# Design review: a minibinder against a Saccharibacillus DinB family protein

Target, a DinB family protein from Saccharibacillus (possibly one domain of it): MGEREQRLHEYGRWIETMRALERKRESFWDRALGEGKWTLREMVAHIVEWDCHFYGNAVKKTAEGQATTLKRQNVDLFNAKASAAGLMLSGAELASRAVAVRELLMRTVGGMPDETYQRIAVQPDGLTFQPESFLRDSIRHDRHHLEQLRTLGRL

Starting binder, 65 residues: MSVEDKIYEILSKYSDNFYFEAFYILIGNEEVAEEILEALEKLDPDTKDDIYKIFDKIYEKYFKK

Here is the predicted structure of the unmutated complex.
Amino acid sequence: MGEREQRLHEYGRWIETMRALERKRESFWDRALGEGKWTLREMVAHIVEWDCHFYGNAVKKTAEGQATTLKRQNVDLFNAKASAAGLMLSGAELASRAVAVRELLMRTVGGMPDETYQRIAVQPDGLTFQPESFLRDSIRHDRHHLEQLRTLGRL
Amino acid sequence: MSVEDKIYEILSKYSDNFYFEAFYILIGNEEVAEEILEALEKLDPDTKDDIYKIFDKIYEKYFKK
């Protein structure tokens, strides 16, 4: 299995986790991931909104041969808005959205020509994007949240 | 372990949110990455706000509007 395919396999573990969480009752989704930490609902909403942000501004555009439109976010504000949006959704609805956007990301990155996957794009403002490093870094980010999830006990 | 990996390892100790400060700027920017890592290695564990200050300075220095 090639490097990209191995990373996509690991990146897709998020989907398996969301499908397992989909069936959990709402009280499970409202548990904090640790002292002073987000609830499960907030954490999933956070990843959904960042997945959407990177899909729309970078991954989809790169696959279509367009310039990326990334913009530095106020991270605390972005995450507060994501949490607020997540509170409007059931756990099952959040899990479904998490699966849908992650499948789009995986399909889109998996379908890129090798040159596109490896190319470092630079925006006029100097911000950069590379599909290869995006996968690698997103997997690392997912691992940190999956570790937080272990504090809730068995899935 | 790459400079990028070291940066992410440090950032994860303070908040997962800081991953996104780095996504936009590390790749293809070795000078930026080394400056970030140097600043982070001097960081006091109780100074989350100093991480934001580090990235604000980096963005101002290298990524003017």
């Amino acid at each position: 299995m090639g490097e990209r395919e191995q990373r996509l396999h690991e990146y897709g573990r998020w989907i398996e986790t969301m499908r397992a969480l989909e069936r959990k009752r709402e009280s499970f989704w409202d548990r904090a991931l640790g002292e002073g930490k987000w609830t499960l609902r907030e954490m999933v909403a956070h990843i959904v909104e960042w997945d959407c942000h990177f899909y729309g501004n970078a991954v989809k555009k790169t696959a279509e041969g367009q310039a990326t439109t990334l913009k530095r976010q106020n991270v605390d504000l972005f995450n507060a808005k994501a949490s607020a949006a997540g509170l409007m959704l059931s756990g099952a609805e959040l899990a479904s959205r998490a699966v849908a956007v992650r499948e789009l990301l995986m399909r889109t990155v998996g379908g890129m020509p090798d040159e596109t996957y490896q190319r470092i794009a630079v925006q006029p403002d100097g911000l950069t994007f590379q599909p290869e490093s995006f996968l690698r870094d997103s997997i690392r980010h997912d691992r940190h949240h999956l570790e937080q999830l272990r504090t809730l006990g068995r899935l | 372990m790459s400079v990028e990996d070291k940066i992410y390892e440090i950032l994860s100790k303070y908040s997962d949110n800081f991953y996104f400060e780095a996504f936009y700027i590390l790749i293809g920017n070795e000078e930026v990455a080394e400056e970030i890592l140097e600043a982070l290695e001097k960081l006091d564990p109780d100074t989350k706000d100093d991480i934001y200050k580090i990235f604000d300075k980096i963005y101002e220095k290298y990524f003017k509007k």

The target site has an aromatic centre at W50 and F54. R72, V75, D76 and N79 line one edge, a helix carrying D137, R140 and several histidines lines another, and a short strand around T128 lies alongside. The binder engages mainly through helix 2, supported by the following loop and helices 1 and 4.

All structures and outcomes here are computed predictions, untested by experiment.

## Step 1: F23M

According to the model, F23M increases binding. In binder helix 2, F23 rests against target F54 and D137, while methionine keeps D137 and trades F54 for F134. Neighbouring binder Y24 also shifts, gaining target W50 and losing its hydrogen bonds to T128. A flexible side chain may fit here more easily than a ring. F23M enters the working design.

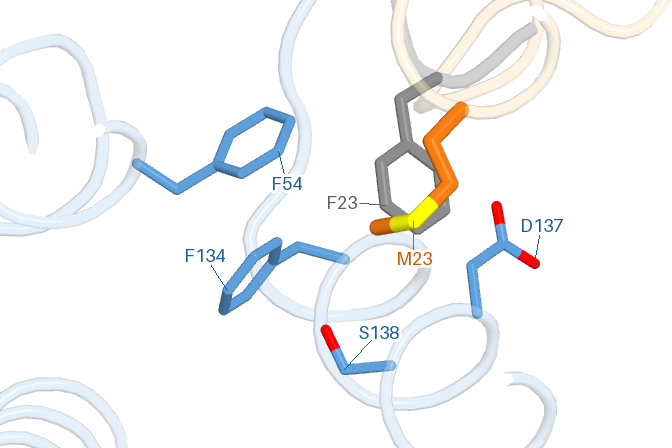
F23M, with the old side chain in gray, the new one in orange, and target F54, F134, D137 and S138 in blue. Only one of the repeated predictions is pictured each time, with dashes for its possible hydrogen bonds; the discussion ignores those that don't recur across predictions.

## Step 2: F20P + F63L

Introduce F20P + F63L and predicted binding declines sharply. Binder F20 lies against target W50 and H141, and binder F63 against target G126 and L127. After the edits, the binder cannot be placed reliably. Proline probably disrupts helix 2 as well as removing a central ring, but the two effects are not separated. Neither edit is kept.

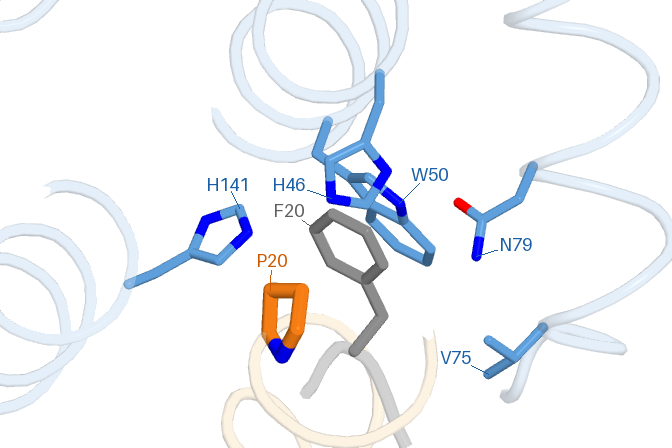
F20P beside target H46, W50, V75, N79 and H141.

## Step 3: E21W + Y59Q

Summary for E21W + Y59Q: a large predicted setback. Both original residues engage target R72, E21 through a salt bridge and Y59 through packing. The variant has no dependable bound structure. Replacing the arginine's acidic partner with a bulky ring is a plausible cause, though Y59Q may contribute. Both are dropped.

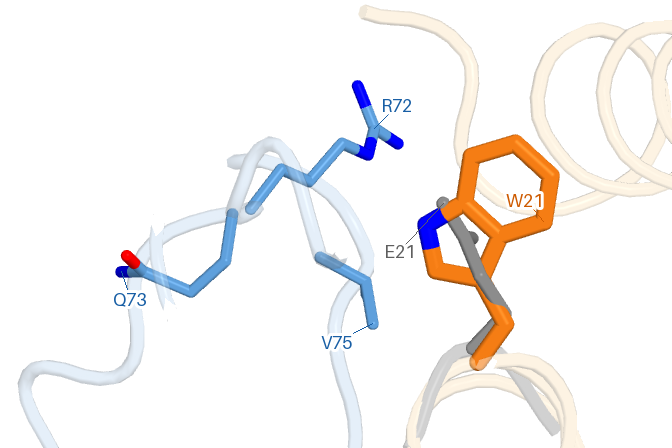
E21W beside target R72, Q73 and V75.

## Step 4: E4H + Y24Q

Here E4H + Y24Q raises modelled binding. Binder Y24 spreads across a patch including target W50, H53, F54 and L127. The smaller glutamine touches W50, R72 and Q73, hydrogen-bonding to the Q73 backbone, and binder F20 gains target W38 and V75. Less bulk may let helix 2 seat better. Position 4, in helix 1, only grazes the target either way, but its contribution cannot be excluded. Both edits are kept.

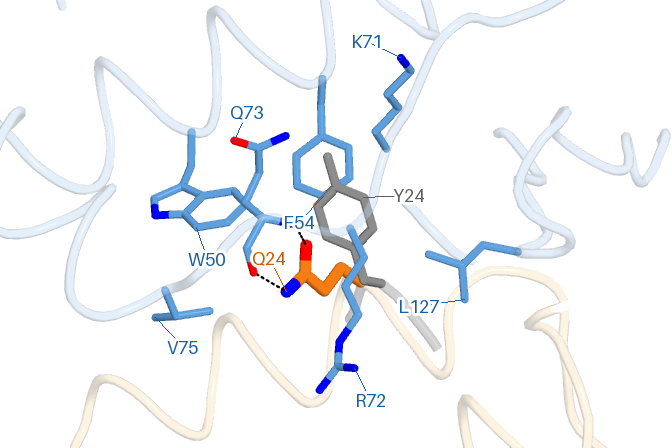
Y24Q among target residues including W50, F54, R72 and Q73.

## Step 5: Q24R

Predicted binding after Q24R: greatly reduced. Arginine keeps the hydrogen bond to the target Q73 backbone, but binder F20 loses target W38 and V75. A longer, positive side chain against target R72 probably brings repulsion and crowding. The working design keeps Q24.

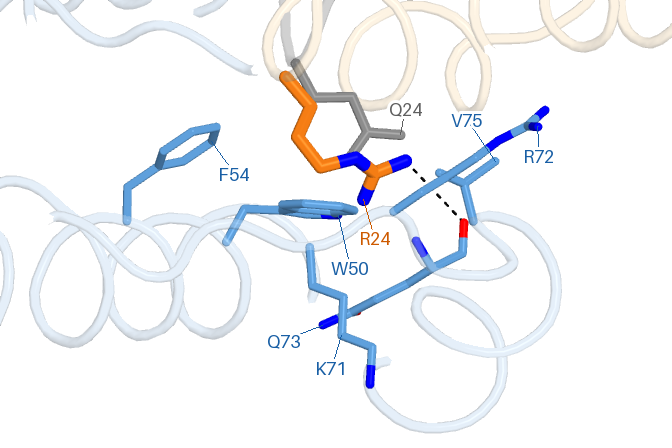
Q24R near target W50, K71, R72 and Q73.

## Step 6: N17F

According to the model, N17F strongly decreases binding. N17, early in binder helix 2, hydrogen-bonds to target D76 and N79. Phenylalanine touches both and reaches W38, but cannot make those bonds, and binder F20 loses target W38, V75 and N79. The ring seems to cover polar groups without satisfying them. N17 stays.

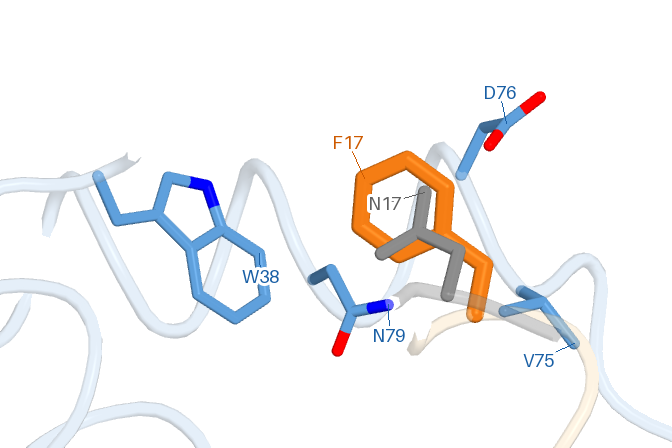
N17F beside target W38, V75, D76 and N79.

## Step 7: Q24T

Introduce Q24T and the result is a decline in computed binding. Threonine touches only target L127, giving up W50, R72 and the Q73 backbone bond. It is probably too short to replace glutamine, and its branching is less suited to a helix. The edit is dropped.

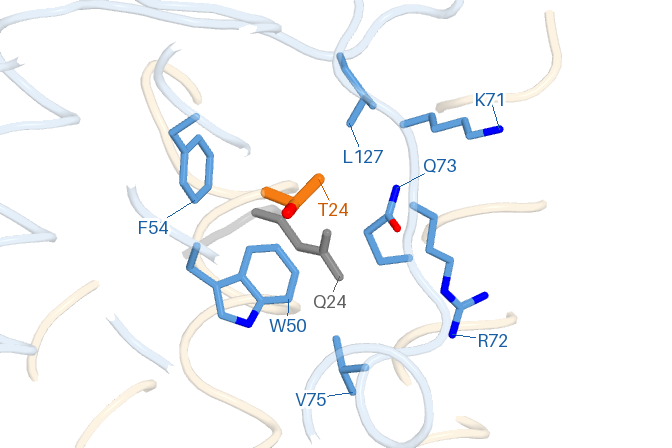
Q24T near target W50, R72, Q73 and L127.

## Step 8: D16K

Summary for D16K: a major predicted setback. At the start of binder helix 2, D16 hydrogen-bonds to target H144 and Q148. Lysine remains against W38 and H145 but loses both bonds. It cannot accept hydrogen bonds as aspartate does, and its charge may repel nearby target K37. D16 stays.

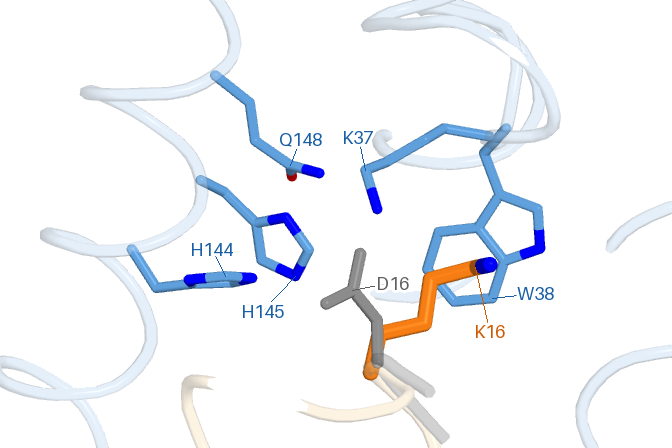
D16K beside target K37, W38, H144, H145 and Q148.

## Step 9: I25M

Here I25M raises predicted binding. Neither side chain at this helix 2 position touches the target consistently. Elsewhere, binder Y8 gains a hydrogen bond to target D137, while binder E30 loses its salt bridge to target R136. These contacts do not clearly explain the gain. M25 joins the working design.

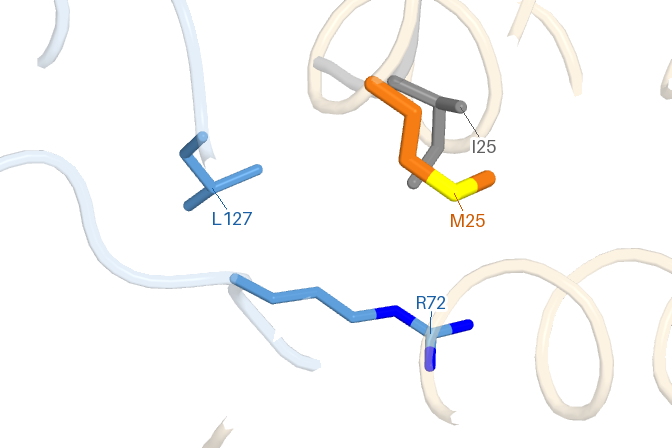
I25M with target R72 and L127.

## Step 10: Y19L + Y59D

Modelled binding after Y19L + Y59D: improved. In helix 2, leucine keeps target H141 and H144 but releases R140. In helix 4, aspartate replaces tyrosine's packing against target R72 with a salt bridge, as binder D56 loses its own bridge to that arginine. Binder F20 also gains target I47. Better charge pairing, a more compact residue at 19, or both could be responsible. Both edits carry forward.

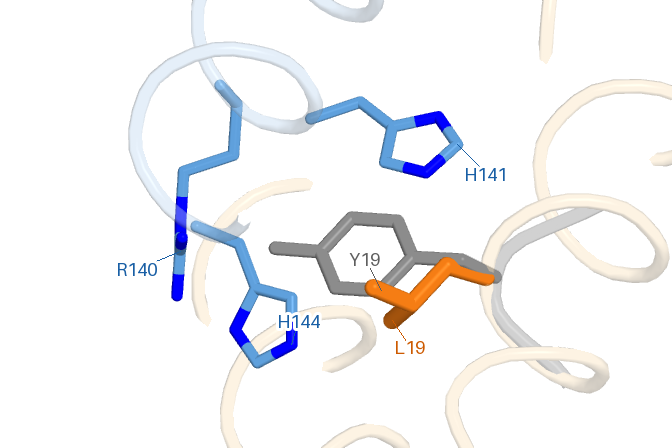
Y19L beside target R140, H141 and H144.

## Step 11: F20Y + I27M

According to the model, F20Y + I27M decreases binding. Binder Y20 lacks phenylalanine's contacts with target W38 and I47. In the loop after helix 2, M27 keeps the backbone hydrogen bond to target T128 but loses D137. Either loss could matter, and this pair alone cannot distinguish them. Neither edit is kept.

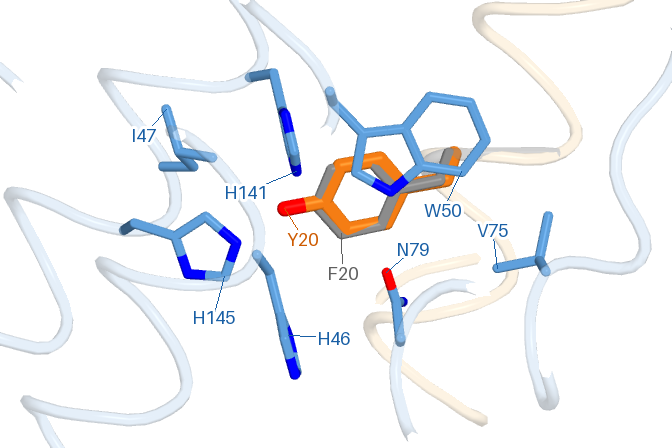
F20Y among target residues including H46, I47, W50 and H141.

## Step 12: M25I

Introduce M25I and predicted binding shows no real shift. Both side chains now touch target R72, although the reversal costs binder G28 its backbone hydrogen bond to target T128. Methionine's earlier advantage may depend on the surrounding sequence. The working design retains M25.

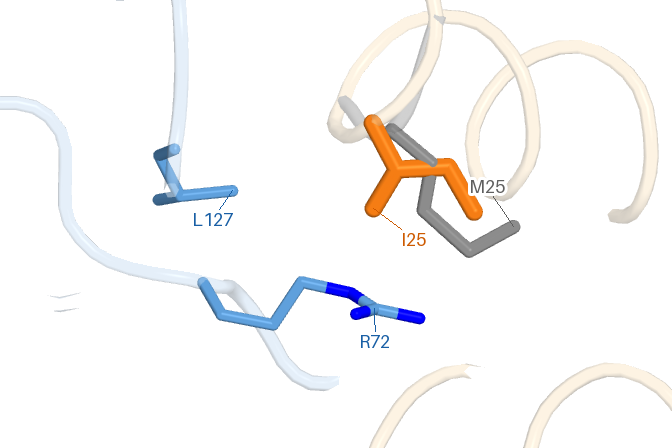
M25I with target R72 and L127.

## Step 13: F20Y

Summary for F20Y alone: a roughly neutral change in the model. Tyrosine holds target W50, V75 and H141 while losing W38, H46, I47 and N79. Keeping a ring on the central contacts appears sufficient, which points toward I27M as the liability in step 11. F20 stays.

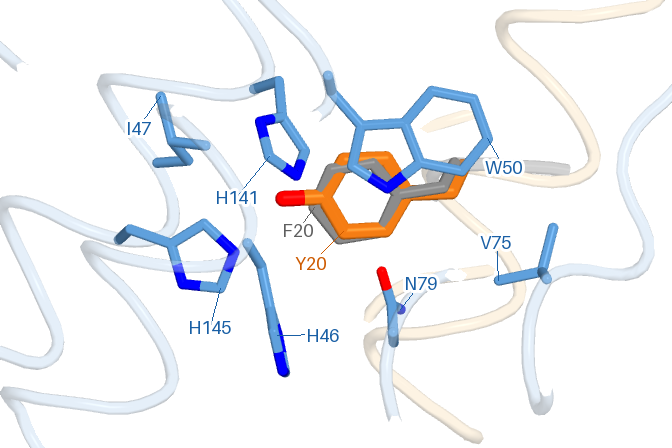
F20Y near target W50, V75, N79 and H141.

## Step 14: H4E + Q24Y

Here H4E + Q24Y lowers predicted binding sharply. Binder H4 now hydrogen-bonds to target D137, whereas glutamate loses that bond and touches R140, possibly repelled by the aspartate. Binder Y24 regains its broad footprint but gives up the target Q73 backbone bond. The reversal supports step 4, again without separating the edits. H4 and Q24 remain.

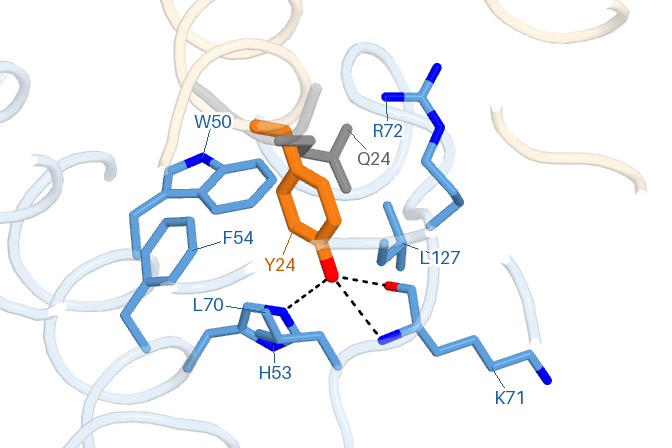
Q24Y among target residues including W50, H53, F54, K71 and R72.

## Step 15: E9D + L19Y

Computed binding after E9D + L19Y: about unchanged. In binder helix 1, E9 hardly reaches target R140, while D9 forms a salt bridge with it. Binder Y19 touches target H141 and H144 just as leucine does. The new bridge may be offset by the loss of that between binder E30 and target R136, or both edits may matter little. Neither is adopted.

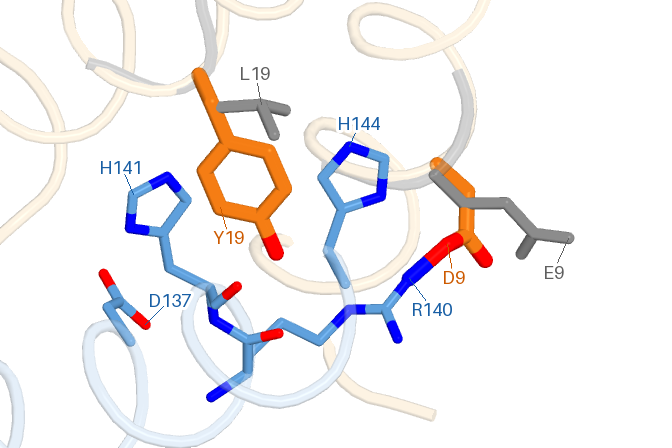
L19Y and E9D with target D137, R140, H141 and H144.

## Step 16: I27M

According to the model, I27M alone decreases binding. Methionine keeps target F54, F129, S133 and F134 but loses D137. Binder H4 and Y8 also stop packing against D137, and Y8 loses its hydrogen bond there, as in step 11. Isoleucine's branched shape may help hold this region together. I27 stays.

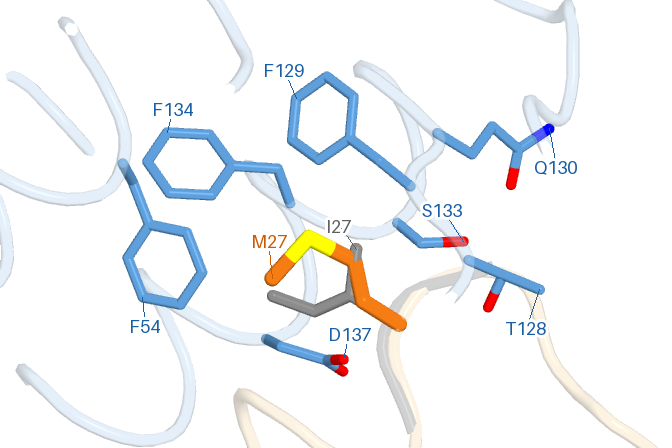
I27M near target F54, T128, F129, F134 and D137.

## The resulting design

The best design carries E4H + Y19L + F23M + Y24Q + I25M + Y59D. It is predicted to bind far better than the start, with a confidently modelled interface.

Final sequence: MSVHDKIYEILSKYSDNFLFEAMQMLIGNEEVAEEILEALEKLDPDTKDDIYKIFDKIDEKYFKK

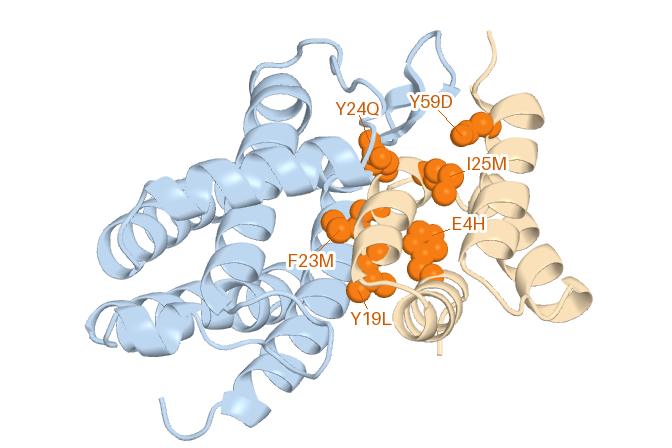
The final complex, with the target in pale blue, the binder in pale orange and the changed side chains as orange spheres.

## What this target wants

The predictions favor an interface carried by binder helix 2 and the following loop. Its hydrophobic centre has an aromatic ring at 20 against target W50 and H141, with methionine at 23 and isoleucine at 27 against target F54.

Around that centre, they favor well-matched polar groups: aspartate at 16 for target K37, H144 and Q148, asparagine at 17 for target D76 and N79, and glutamine at 24 for the target Q73 backbone. In the best design, binder E21 and D59 pair with target R72, and binder H4 and Y8 bond to target D137, though none of these is tested alone. Binder positions 9, 19 and 25 appear more tolerant.

The model disfavors positive charge at binder 16 or 24, phenylalanine at 17, threonine at 24 and methionine at 27. F20P + F63L, E21W + Y59Q and H4E + Q24Y are disfavored as pairs. At the polar edges of this site, a side chain that touches more of the target does not necessarily improve predicted binding.